# Replacements in a nanobody designed against a CYTH domain-containing protein

The target is a CYTH domain-containing protein from Planctomycetota.

Target sequence: MHNVEFKSELRDYDLAQTICRAFGATEALVLEQTDTYYKVPSGRLKRREQTGQEPEYIFYDRANKAEPRLSHYVIYDEPTARQRFATDTLPVLVVVKKQRLVYLIGNIRIHLDKVKDLGNFLEIEAVVSRAHNVRSCYDKVMELKTKLLPVIGEMISASYSDMLLLEQGIDIEGMDPVPNPSDLMGD

Starting nanobody sequence, numbered sequentially: QVQLQESGGGLVQPGGSLRLSCAASGRLSSDYRVSWFRQAPGKEREFVAVAVFDSDATFYADSVQGRFTVSRDDAKNTVYLQMNSLKPEDTAVYYCAIKNLGRSTGGPEYWGQGTQVTVSS

Co-folded model of the target and the binder:
Amino acid sequence: MHNVEFKSELRDYDLAQTICRAFGATEALVLEQTDTYYKVPSGRLKRREQTGQEPEYIFYDRANKAEPRLSHYVIYDEPTARQRFATDTLPVLVVVKKQRLVYLIGNIRIHLDKVKDLGNFLEIEAVVSRAHNVRSCYDKVMELKTKLLPVIGEMISASYSDMLLLEQGIDIEGMDPVPNPSDLMGD
Amino acid sequence: QVQLQESGGGLVQPGGSLRLSCAASGRLSSDYRVSWFRQAPGKEREFVAVAVFDSDATFYADSVQGRFTVSRDDAKNTVYLQMNSLKPEDTAVYYCAIKNLGRSTGGPEYWGQGTQVTVSS
């Protein structure tokens, strides 16, 4: 399953909302997310706390690192993760806290993120499906990007966790990459 | 530090044109964003247009797309909204807002006090 996506810094959170409403997107959700990443010998392990959901542990299996976008990530509930990873005793690598405002238009999702200690970010994404092929998804994402250009800053390809680590002066070259910043393992 | 004054409003017949001006008193950066909003009596304020001139990034509300154009004259420290093919639905008080972008943090957003546009048959 592939997504077509665009991600950038967001220069003006309030005007982005105004533009989204003006081109017909509907506000769907406001989410509070806290992702706690743990120091592990290999792979990536995080705990996601999110509005309206039980906490989940997401583990990216390093065994398939040659193809990170096809990675074998596994989701554990809290008791199972504690048993498998001894999460009570693992050091925290970094914590990502964000508020995510979700807009929907057709098959497109737009995220307006306020990320603690990093700033504001914009994401536009479409899931490729039988009803929405890659070309049509790309065209729609680019159309909405163009409409939002007045509030878009620099494009980004790094996860929020990696950006925070770099700001803290932590060397990330030896760490397994976050497979896809826009998927469950990433942002 | 920056004050904005809209002008150029007035009474016009349907199909007519007006050009609104938004004159800044004070210093604008070379890289700024202008937004236009309007508010009709008894209605919520409505987005009209936004532009960042240095990047040629613009967006117009569907109701004005193709009829309205944002432009500027840097020598006069003034931004314009050219309104063509005006309709009674365009009747409103029009406001400009300007934000200096310059550095990544940007400056505060400045607002004008508005200018009345009335399109009446």

Every gain, loss or lack of effect described here is a computational estimate rather than a measurement, as is every structure.

## Trial 1: K99L

According to the structural model, K99L greatly decreases binding to the target. In the starting design, which is the first parent, K99 of CDR3 only grazes target residues R11 and D12. With leucine there, the binder cannot be placed reliably. The lysine's positive charge may matter near the acidic D12, although so slight a contact does not fully explain the loss.

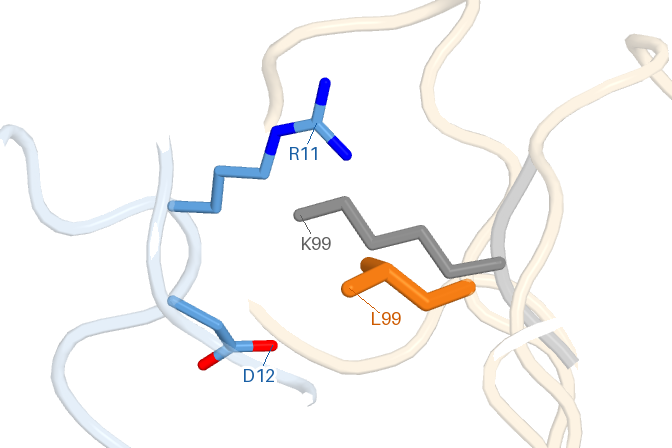
K99L laid onto the parent's pose, with the old side chain in gray, the new one in orange, and target R11 and D12 in blue. Throughout, dashed lines are the polar contacts of just the one model drawn; only those that persist from model to model count as bonds in the text.

## Trial 2: R33L/V50E

Consider R33L/V50E, which is predicted to worsen binding severely. In the parent, R33 of CDR1 forms a salt bridge with target D12 and lies against target L15, while V50 of CDR2 rests on target P150. The variant has no dependable binding mode. Leucine cannot make the salt bridge, and glutamate brings a charge to a nonpolar contact, so either replacement could be responsible.

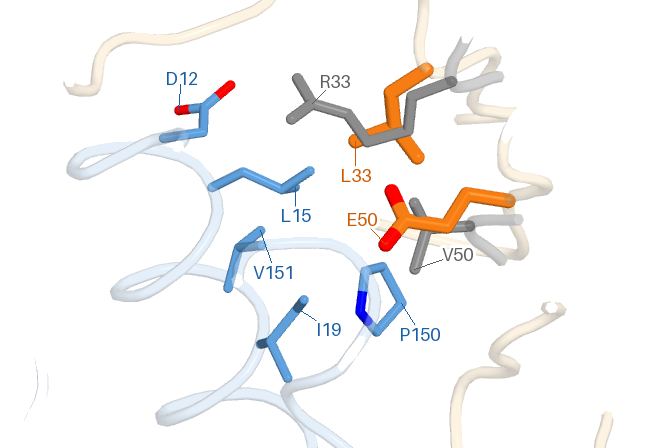
R33L/V50E laid onto the parent's pose, with target D12, L15, I19, P150 and V151.

## Trial 3: S104N

In the S104N variant, the binder's predicted hold on the target is stronger. Neither serine nor asparagine at this CDR3 position makes a lasting contact with the target, and the gains appear elsewhere. Binder D31 forms a salt bridge with target R11, binder L101 settles against the same arginine, and binder V50 reaches target L15. The effect is presumably indirect, perhaps through the conformation of CDR3. S104N is carried forward in the new parent.

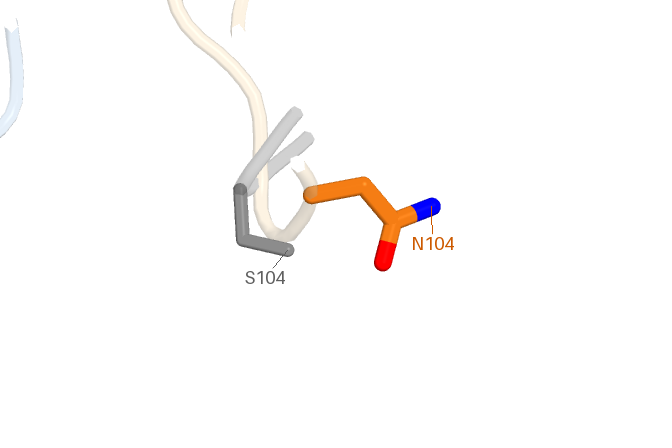
S104N, with no target residue near enough to be drawn.

## Trial 4: F59W

The model indicates that F59W sharply decreases binding. F59 of CDR2 sits among target I19, A22, F23 and K147, a largely nonpolar helical surface well suited to a phenyl ring. Tryptophan keeps the aromatic character, yet the binder's position becomes uncertain. The larger indole ring probably does not fit the same space.

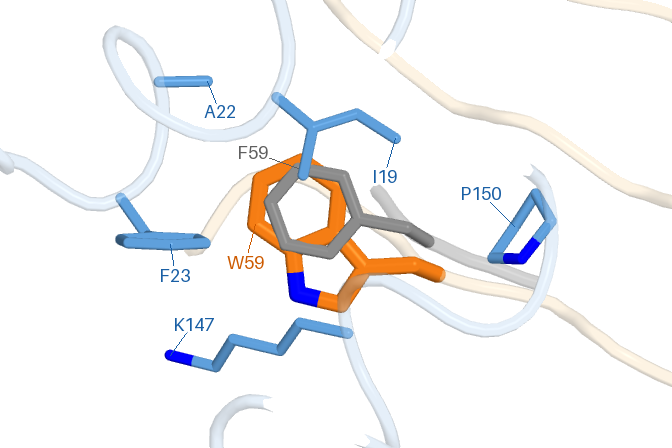
F59W with target I19, A22, F23, K147 and P150.

## Trial 5: R33G/L101F

The pair R33G/L101F is expected to make binding much worse. Glycine gives up the salt bridge from R33 to target D12 and the contact with target L15. In CDR3, where L101 touches only target R11, F101 lies against R11, D12 and L15 and makes a backbone hydrogen bond to R11. Binder D54 takes over from D31 as the salt-bridge partner of R11, and binder E109 no longer sits near the like-charged D12. These apparent gains may fail to offset the missing arginine, but the trial does not separate the two replacements.

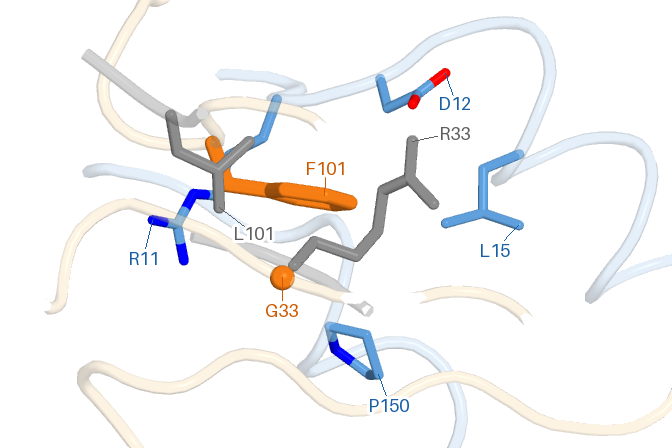
R33G/L101F with target R11, D12, L15 and P150.

## Trial 6: V50A

In the V50A variant, the modelled hold on the target is far weaker. The parent's V50 contacts both L15 and P150 of the target, and with alanine no reliable complex emerges. Removing two methyl groups probably leaves a gap in this hydrophobic part of the interface.

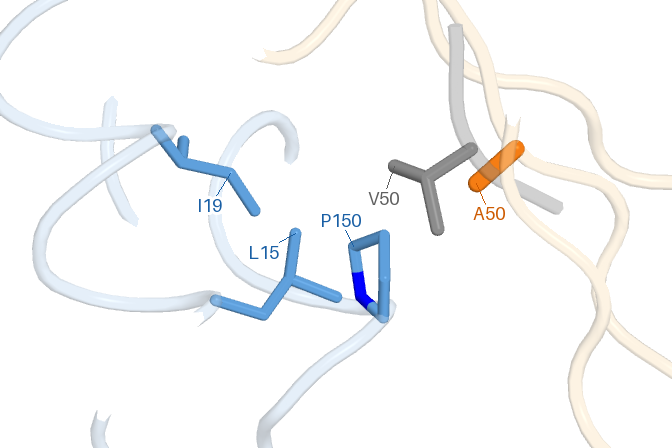
V50A with target L15, I19 and P150.

## Trial 7: G102A

According to the structural model, G102A strongly decreases binding. G102 of CDR3 makes a backbone hydrogen bond to target R11, whereas alanine only brushes that residue. The salt bridge between binder D31 and R11 also disappears. Glycine can adopt backbone angles that are unfavorable for other residues, and the loop may need that freedom to approach R11.

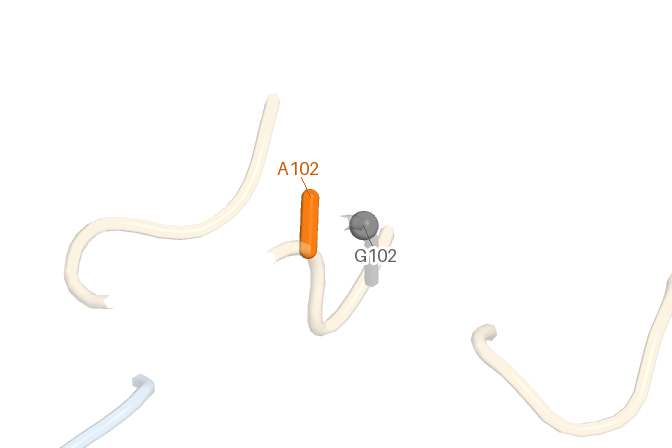
G102A, with no target residue within drawing range.

## Trial 8: G102S

Consider G102S, which is computed to worsen binding greatly. Serine likewise trades the backbone hydrogen bond to target R11 for a marginal contact, this time without loss of the binder's D31 salt bridge. The similar results for a small polar side chain and a small nonpolar one suggest a need for glycine itself.

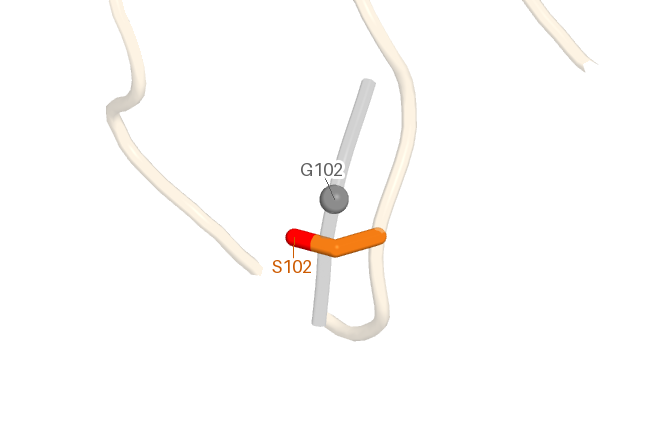
G102S, with no target residue close enough to appear.

## Trial 9: V52F

With V52F, the binder's predicted grip is much weaker. V52 of CDR2 rests against target P150 in the parent, and the variant finds no well-defined position on the target. Aromatic rings often stack well on proline, but here there is probably too little room for one.

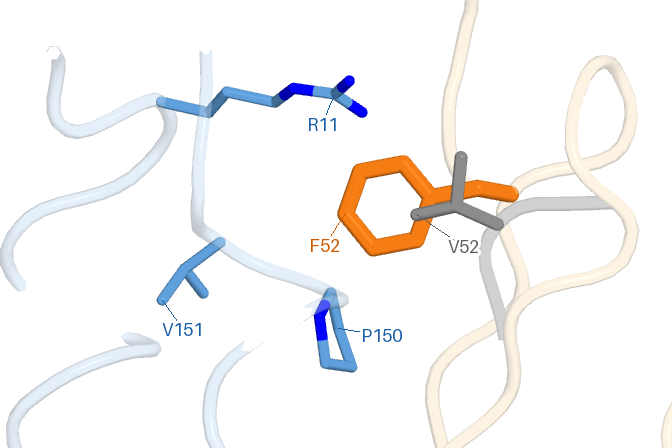
V52F with target R11, P150 and V151.

## Trial 10: V50L/G102D

In the model, V50L/G102D causes a large decrease in binding. The parent uses V50 to contact target L15 and P150, and G102 to hydrogen bond with target R11. The variant's arrangement is too uncertain for contacts to be assigned. Given G102A and G102S, loss of the glycine could be sufficient, so the effect of leucine at position 50 remains unresolved.

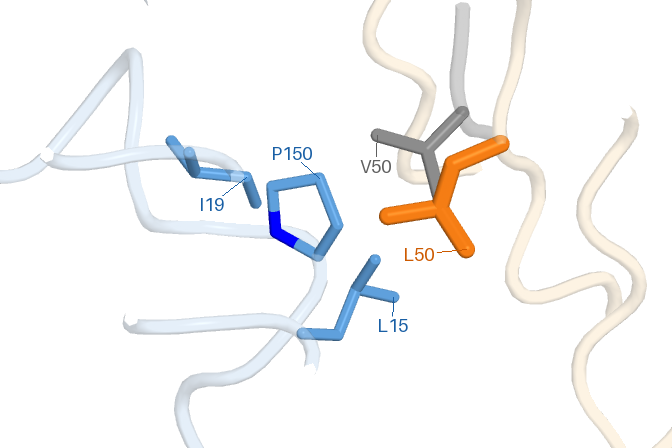
V50L with target L15, I19 and P150.

## Trial 11: D31Y/A57M

The combination D31Y/A57M is predicted to worsen binding severely. In the parent, D31 of CDR1 pairs with target R11, and A57 of CDR2 fits against target L149 and P150. No trustworthy placement is found for the variant. Tyrosine removes a complementary charge and methionine may crowd a close contact, but their effects cannot be told apart here.

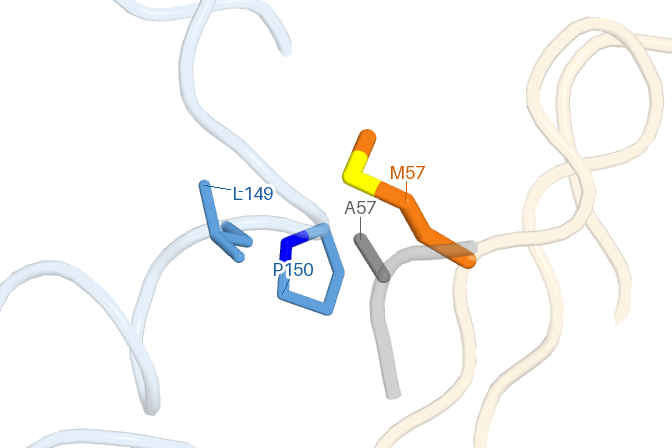
A57M with target L149 and P150.

## Trial 12: V52N/D54E

In the V52N/D54E variant, the computed hold on the target is stronger. N52 keeps the contact that valine makes with target P150 and adds a hydrogen bond to its backbone, where the carbonyl can accept one from the asparagine amide. Binder position 54, also in CDR2, has no persistent target contact as either aspartate or glutamate. Framework residue F47 gains a contact with target A22. The hydrogen bond is a plausible source of the improvement, although neither replacement is tested alone. Both join S104N in the new parent.

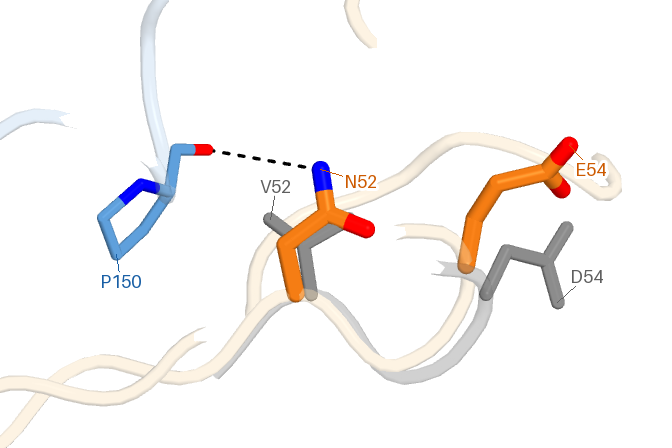
V52N/D54E with target P150.

## Trial 13: R33V/A57W

According to the structural model, R33V/A57W greatly decreases binding. The binder no longer settles into a credible orientation. Valine cannot reproduce the salt bridge from R33 to target D12, and tryptophan puts a very large side chain where A57 meets target L149 and P150. Both explanations agree with earlier trials, and neither is isolated.

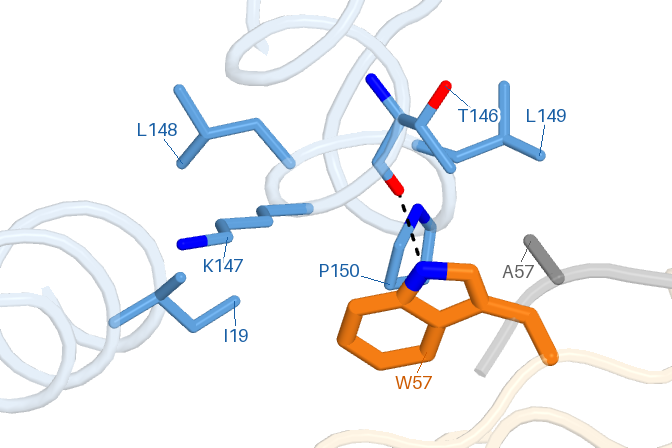
A57W with target I19 and T146 through P150.

## Trial 14: R33K

Consider R33K, which is expected to worsen binding. Lysine preserves the salt bridge with target D12 and the contact with target L15, and the decline is smaller than in the double variants that remove this charge. However, binder D31 loses its salt bridge with target R11, and binder F47 loses its contact with target A22. Arginine's longer reach and broad guanidinium group may seat the binder better, though the contacts do not establish the cause.

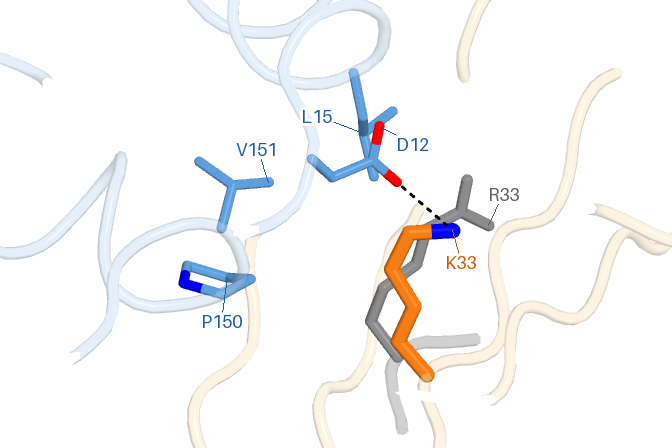
R33K with target D12, L15, P150 and V151.

## Trial 15: D31P

In the D31P variant, the binder's predicted hold is essentially unchanged. Proline only skims target R11, so the salt bridge is gone, as is the contact between binder F47 and target A22. Both interactions therefore appear dispensable, and their loss alone is unlikely to explain the R33K result. The parent is retained.

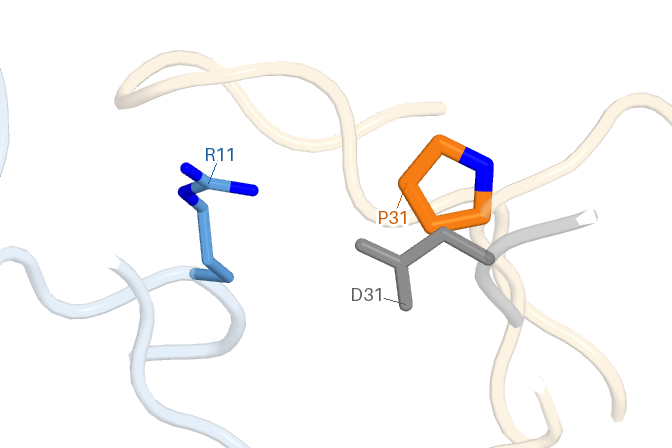
D31P with target R11.

## The V52N/D54E/S104N design

The best design overall carries V52N/D54E/S104N. It is predicted to bind far better than the starting nanobody, and its interface is modelled with confidence.

Final sequence: QVQLQESGGGLVQPGGSLRLSCAASGRLSSDYRVSWFRQAPGKEREFVAVANFESDATFYADSVQGRFTVSRDDAKNTVYLQMNSLKPEDTAVYYCAIKNLGRNTGGPEYWGQGTQVTVSS

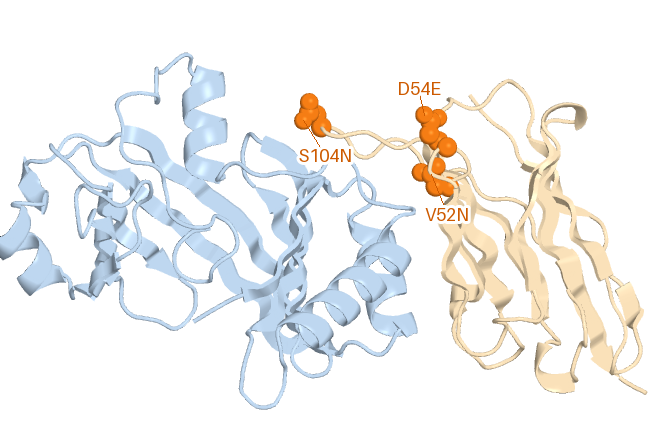
The final complex, with the target in pale blue, the binder in pale orange and the V52N/D54E/S104N side chains as orange spheres.

The predictions favor a binder that combines positive charge near target D12 with closely fitted nonpolar contacts. Binder R33 and K99 both form salt bridges with D12 in the final complex, and arginine is preferred to lysine at position 33. Target R11 is met by binder L101 and D31, although the charge at position 31 appears optional.

On the nonpolar surface, binder F37, F47 and F59 together cover target L15, T18, I19, A22 and F23, while V50 spans L15, I19 and P150. Around target P150, the favored design has a small alanine at binder position 57 and a compact hydrogen-bond donor, asparagine, at 52, tested only alongside E54. In CDR3, the predictions favor glycine at 102 and asparagine at 104, possibly for their effects on loop shape.

The predictions argue against removing the positive charges, shrinking V50, adding bulk at 52 or 59, or giving position 102 a side chain. A charge at 50 and large residues at 57 also look unfavorable, but that evidence comes only from paired replacements.